Side-chain swaps in a nanobody against a SpoVG family protein

The target is a SpoVG family protein from an Elusimicrobiota bacterium.

Target sequence: MERQKDMLGLETKVRVLREPMAFGSAHLLGFAELVIGGAFVIRDIRILKVGKDGGEAVFVAFPSRRWNGKGEEKKFYDVAFPITAESYRLATASILKAFEEAGAKA

Starting nanobody, numbered sequentially rather than by an antibody scheme: QVQLVESGGGLVQAGGSLRLSCAASGSIIYINQMGWYRQAPGKQRELVAAINIADSTKYADSVKGRFTISRDNAKNTVYLQMNSLKPGDTAVYYCNLWEFRHSGTYDYWGQGTQVTVSS

Folding the sequences together gives this model.
Amino acid sequence: MERQKDMLGLETKVRVLREPMAFGSAHLLGFAELVIGGAFVIRDIRILKVGKDGGEAVFVAFPSRRWNGKGEEKKFYDVAFPITAESYRLATASILKAFEEAGAKA
Amino acid sequence: QVQLVESGGGLVQAGGSLRLSCAASGSIIYINQMGWYRQAPGKQRELVAAINIADSTKYADSVKGRFTISRDNAKNTVYLQMNSLKPGDTAVYYCNLWEFRHSGTYDYWGQGTQVTVSS
């Protein structure tokens, strides 16, 4: 039997960029869309490569808005994103697996 | 907000095995990667093994085939099975957790657990 079925009814679609693009201190690798229960879609999910001591890691960045509050550094806050540990894992793992598969076809 | 507690370190003879555990607690929703780093005296901290949320793994060349990282999502715990230990594996082993949220990364580190491999 395959792994546990997706309890949220998630479907993912990934587009891999031909070349990574600079994105602040990270690199943009692609975009994702997440369909929830066949009824809602989250678009403009970014797939980012971020440097770390001893290597790199790939992260899923849900849509965010820049906050320009008085007297503070630039901050971002996510506006459409999973709010439980399980839903975050399911959505993010699904996107990353789809990203890895799309890259493997190249 | 996130606390990491390592266990399982100790003294072992060369050729032996140890299993490290790292339990994460607190507000832990946005886990993207967990892993183990190590640091011997006078050396830079180096990645040993990492596992991301999609279960992709990475290993330092020096430990490939001997160490295995695994994760238990229900317990928010990561394990490092260390087999065929060598004196060169002697180091403090640190658990690391990397979150990504609000377009930013957040690192958390455990206190470290000593692994000493004697000949």

All structures and binding outcomes here are computed predictions, not laboratory measurements.

The first variant of the binder is Y30T+Q33W+F100Y. In CDR1, Y30 rests on target F81 and Y88, and Q33 grazes target A57. In CDR3, F100 lies against target L48, F59, V60 and A61. Predicted binding is weaker, so the starting design remains the reference. W33 gains packing on target A57 and F59 and a hydrogen bond to the V58 backbone, but T30 loses F81 and Y100 trades V60 for V50. A hydroxyl may suit that nonpolar patch poorly, though no swap is tested alone.

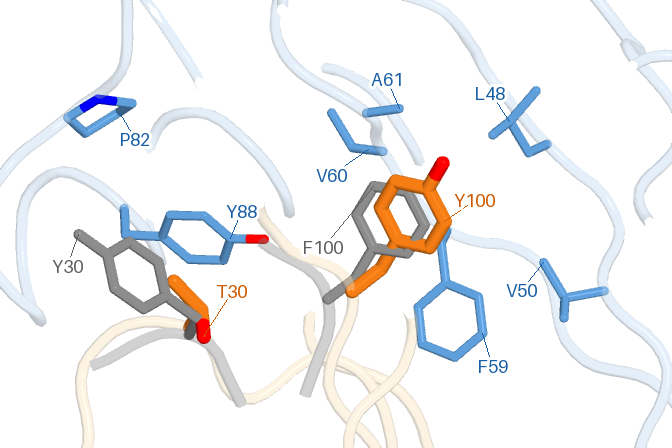
F100Y and Y30T near target L48, F59, A61 and Y88, with old side chains in gray, new ones in orange and target residues in blue. Here and below, any dashes link polar atoms that lie close in one sampled model; only those that persist from model to model count as bonds in the text.

I53V+A54G+S56R changes CDR2, which faces a target helix. I53 packs against target Y88, R89 and T92, A54 meets L96 and K97, and S56 hydrogen-bonds to E100. The variant is predicted to be strongly deleterious and is dropped. It cannot be placed on the target with confidence, so any explanation is tentative: valine and glycine offer less nonpolar surface, and arginine may be too long for the serine's space.

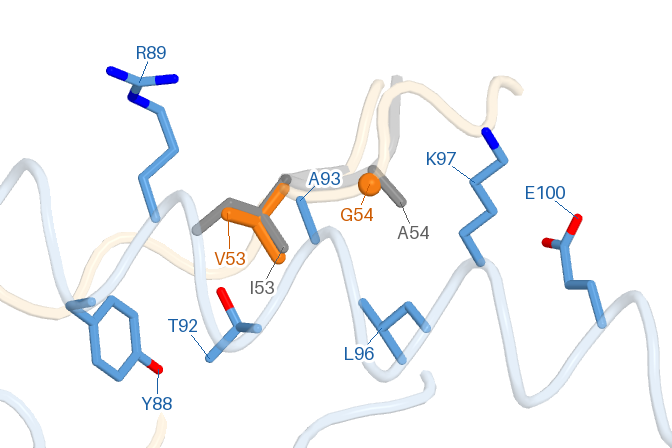
I53V and A54G beside target Y88, R89, T92, L96 and K97.

W98N replaces a CDR3 tryptophan that covers target K52, A57 and F59. Predicted affinity decreases sharply, and the reference stands. N98 only brushes target K52 and A57, and farther along the loop H102 loses its hydrogen bonds to target D78. A few new contacts in CDR1 and CDR2 do not compensate. A short polar side chain probably leaves this surface uncovered and lets the loop shift.

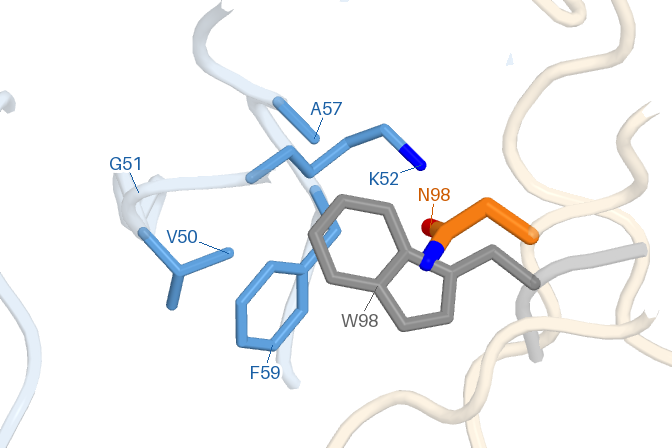
W98N with target K52, A57 and F59.

N32S+K58T+S103N alters all three loops. N32 touches target F59 and hydrogen-bonds to Y88, K58 bonds to the target E56 backbone, and S103 bonds to target S64 while resting on F76. The set is predicted to be neutral and is not kept. S32 retains the bond to target Y88 and N103 stays on F76, but the bonds to E56 and S64 disappear, suggesting that neither is essential.

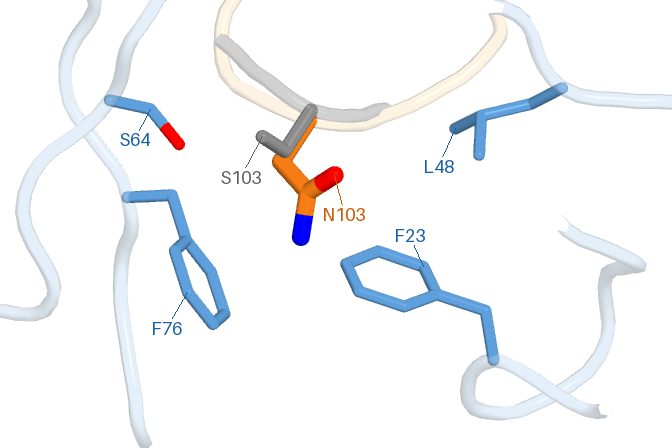
S103N near target S64 and F76.

H102N+S103G+G104R rewrites a stretch of CDR3. H102 lies on target Y77 and D78 and hydrogen-bonds with D78, S103 meets target S64 and F76, and G104 has no lasting partner. Predicted affinity increases, making this the new reference. N102 keeps the Y77 packing and the D78 bonds, G103 makes only faint contact, and R104 forms a salt bridge with target E73. The charge pair or a more accommodating backbone could help, but this variant cannot separate them.

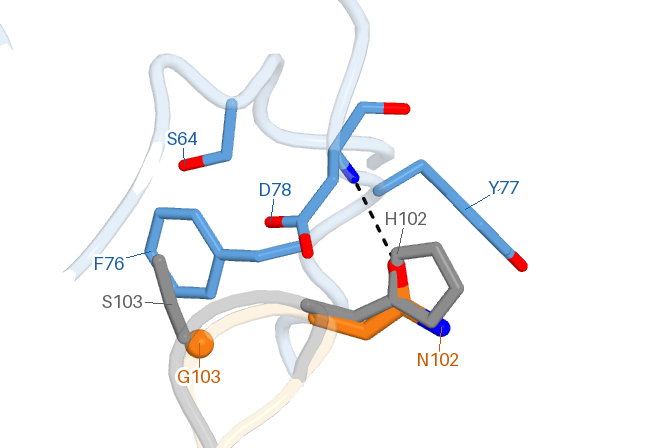
H102N and S103G with target S64, F76, Y77 and D78.

In K58I+F100M, the outgoing lysine bonds to the target E56 backbone and the phenylalanine sits on target L48, F59 and A61. The pair is predicted to destabilize the complex and is set aside. I58 has no steady partner, and M100 no longer reaches target L48. Since losing the K58 bond was tolerated earlier, suspicion falls on replacing a flat ring with a flexible chain, although isoleucine may carry its own cost.

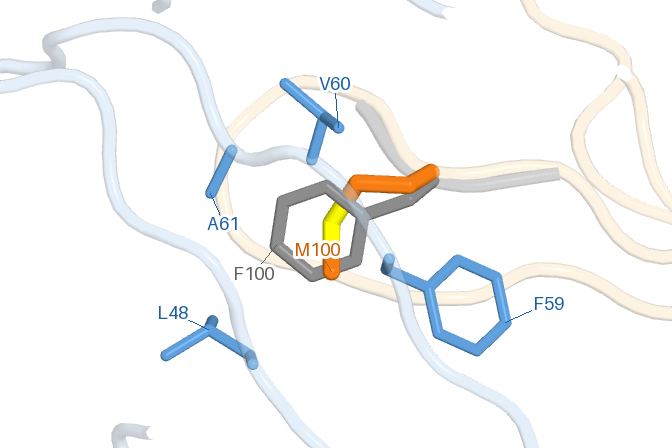
F100M against target L48, F59, V60 and A61.

W98K+T105W changes two CDR3 residues on the target's strands. W98 contacts target K52, E56, A57 and F59, while T105 contacts V50 and F59. Predicted binding is essentially unchanged, and the reference is retained. K98 still lies on target A57 and F59 and W105 on V50 and F59, though binder D107 loses its salt bridge to target K52. Lysine's long hydrocarbon stem may supply packing that asparagine could not, or the new tryptophan may offset the loss of the old.

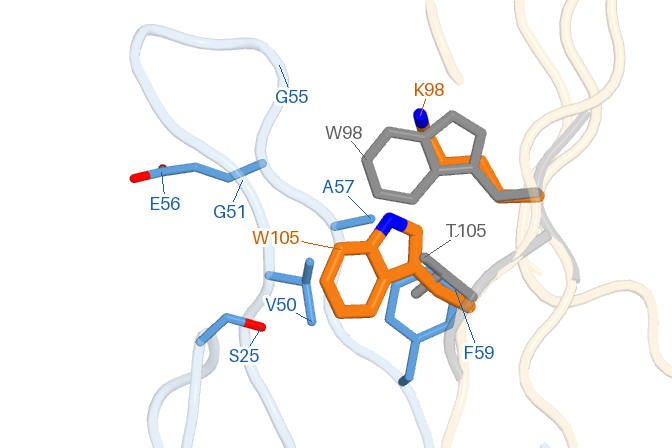
W98K and T105W with target V50, E56, A57 and F59.

I29E+Y30S+S56H follows. I29 lightly touches target I83, T84, A85 and Y88, Y30 leans on Y88, and S56 now just grazes E100. This variant is far inferior by the score and is discarded. E29 keeps only a trace of contact with target A85, S30 stays on Y88, H56 packs against E100, and binder I53 leaves Y88. Making CDR1 more polar may be costly, but these modest contact changes do not explain so large a drop.

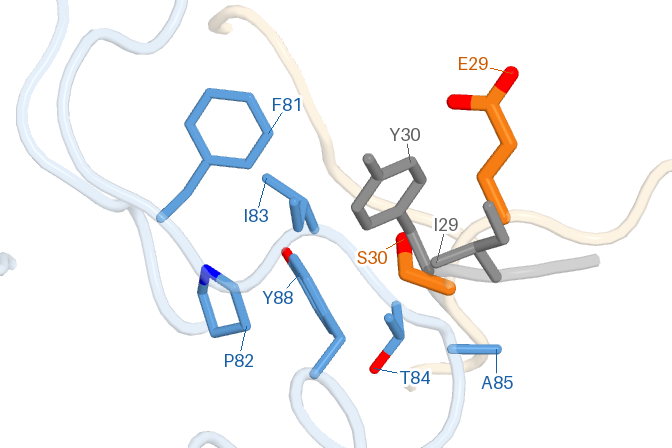
Y30S and I29E near target I83, T84, A85 and Y88.

R104S+D107E alters two salt-bridging residues. R104 pairs with target E73, and D107 pairs with target K52 while sitting close to the like-charged D53. The swaps are predicted to be neutral and are not adopted. S104 has no stable contact and E107 scarcely reaches K52. Both bridges thus appear dispensable, which casts doubt on R104's bridge as the source of the earlier gain.

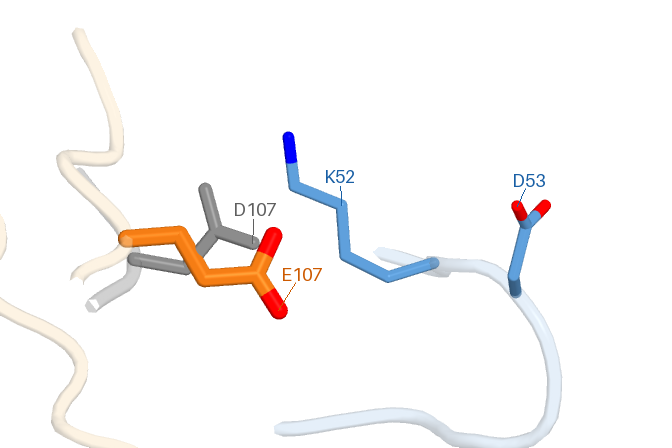
D107E beside target K52 and D53.

E99S replaces a CDR3 glutamate that only skims target F59. Predicted affinity holds level, and the reference keeps E99. Serine skims the same residue, so the glutamate's length and charge seem to contribute little.

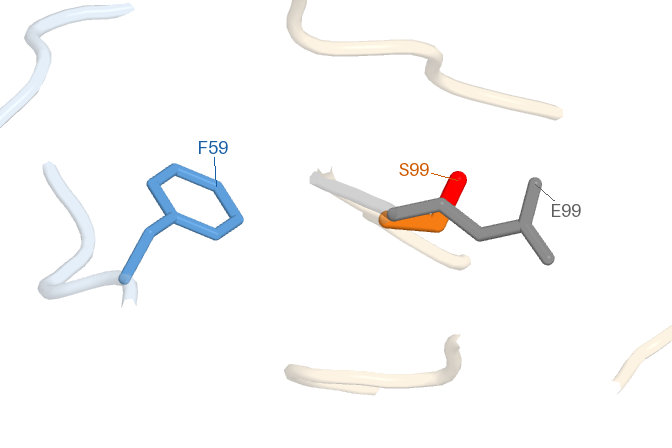
E99S near target F59.

Y30F+I31V+I53E addresses the helix-facing side. Y30 packs on target Y88, I31 brushes it, and I53 contacts Y88, R89 and T92. Predicted binding is about the same, so nothing is carried forward. F30 touches target F81 and Y88, V31 remains peripheral, and E53 forms a salt bridge with R89 while lying on T92 and A93. The new charge pair may only repay the cost of taking glutamate out of water.

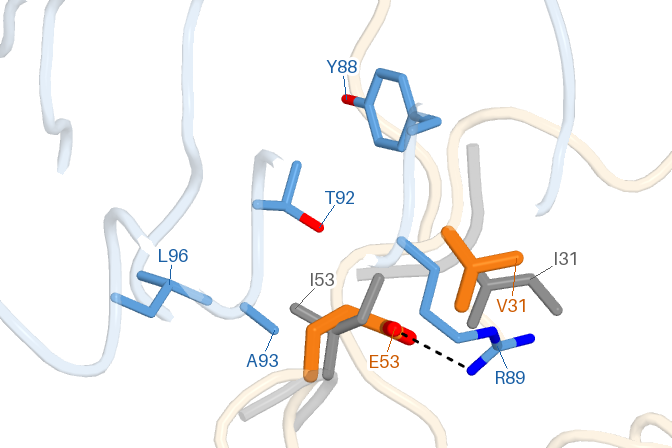
I53E and I31V with target Y88, R89, T92 and A93.

D107Y removes the aspartate that pairs with target K52 next to target D53. The swap is predicted to stabilize the complex and becomes part of the reference. Y107 packs against both residues and hydrogen-bonds to D53. Elsewhere, binder Q33 engages target A57 and the E56 backbone, and K58 exchanges its backbone bond for a salt bridge with E56. Tyrosine probably helps by relieving repulsion while adding a broad ring and a hydrogen-bond donor.

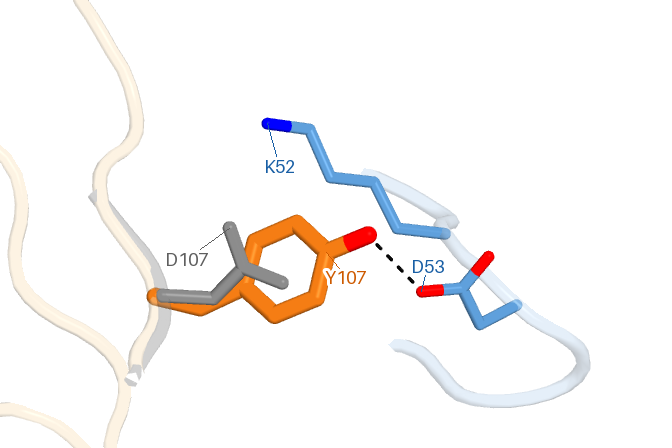
D107Y beside target K52 and D53.

I28T+E99G changes two marginal residues: I28 in CDR1 grazes target A85, and E99 grazes target F59. The pair is predicted to be beneficial and gives a new reference. Neither new residue gains a contact, but CDR1 resettles. Y30 moves from target Y88 to A85 and R89, and I31 packs on A85, while N32 leaves F59 and I53 leaves Y88. The benefit is probably indirect, through loop shape, and cannot be assigned to either swap.

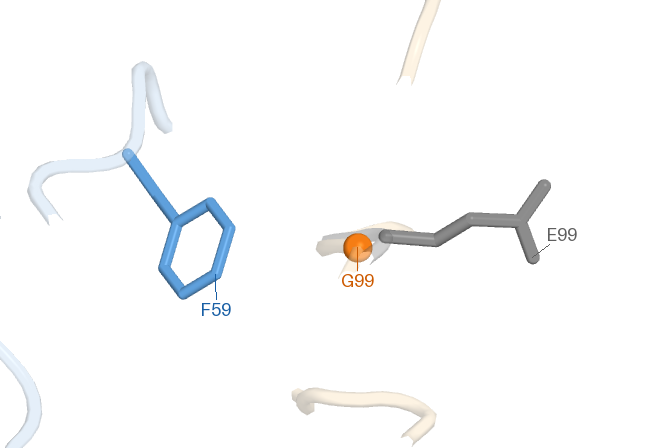
E99G near target F59.

In T105W+Y107H, the threonine starts on target V50 and F59 and the tyrosine on K52 and D53. Predicted binding is much weaker, and the reference is unchanged. W105 keeps its predecessor's partners and adds target S25, but H107 hardly touches D53, and CDR1 slips off its new contacts at Y30 and I31. Losing the tyrosine is a plausible cause, although W105, tolerated earlier alongside K98, may fit less well with W98 present.

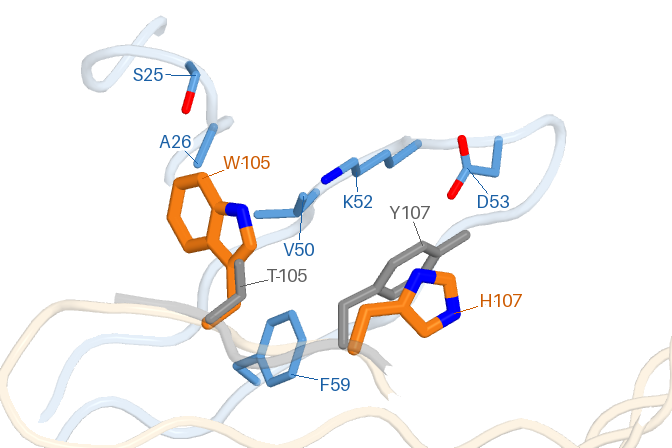
T105W and Y107H with target S25, V50, K52, D53 and F59.

T105A trims the threonine lying on target V50 and F59. The swap is predicted to be neutral and is not kept. A105 makes only slight contact with F59, and framework Y37 loses its packing on target D53. The threonine's packing apparently adds little.

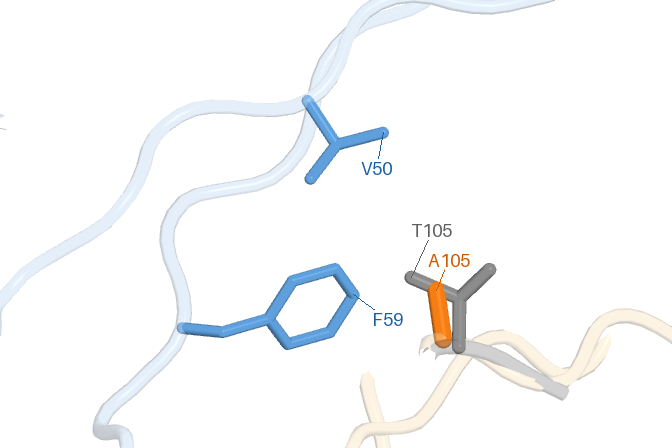
T105A near target V50 and F59.

Y30R+I53L+F100M spans the three loops. Y30 contacts target A85 and R89, I53 contacts R89 and A93, and F100 covers L48, F59 and A61, with its backbone bonded to Y88. Predicted affinity decreases, and the variant is dropped. R30 forms a salt bridge with target E86 but leaves A85, L53 shifts to T92, A93 and L96, and M100 keeps the same partners. Binder T105 loses target V50. The contacts single out no cause, though every variant lacking F100 has fared worse.

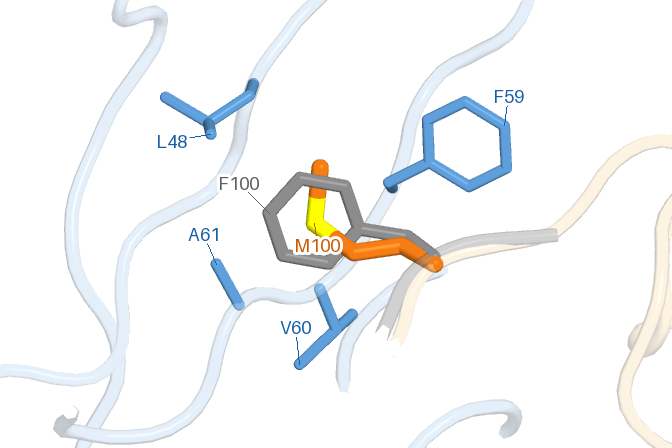
F100M against target L48, F59, V60 and A61.

The best design carries I28T+E99G+H102N+S103G+G104R+D107Y. It is far superior to the start by the score, and its interface is predicted with confidence.

Its sequence: QVQLVESGGGLVQAGGSLRLSCAASGSTIYINQMGWYRQAPGKQRELVAAINIADSTKYADSVKGRFTISRDNAKNTVYLQMNSLKPGDTAVYYCNLWGFRNGRTYYYWGQGTQVTVSS

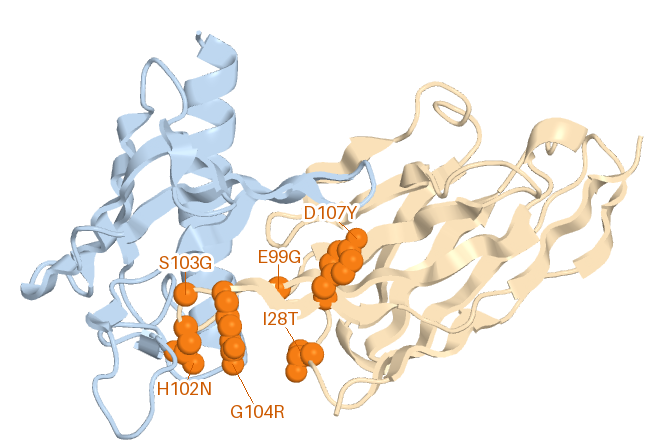
The whole final complex, with the target in pale blue, the binder in pale orange and side chains that differ from the start as orange spheres.

The predictions favor a binder whose CDR3 covers the target's strands with large side chains. W98 spreads across target V50, K52, A57 and F59, and the clearest thing to avoid is a short polar residue there. Phenylalanine appears preferable to tyrosine or methionine at 100, over target L48, F59 and A61, though that evidence comes from combined swaps. At 107, tyrosine is favored over an acidic residue beside target K52 and D53. Asparagine at 102 preserves the hydrogen bonds to target D78, while positions 99 and 105 tolerate small side chains.

Along the target's helix, the predictions favor an aromatic residue at binder position 30, nonpolar packing from I31, I53 and A54, and the small polar N52 and S56 bonding to target E100. Combinations that shrink 53 and 54 while enlarging 56, or that make 29 and 30 more polar while enlarging 56, are best avoided. An added salt bridge does not by itself signal stronger predicted binding; broad packing with well-placed hydrogen bonds seems the better guide.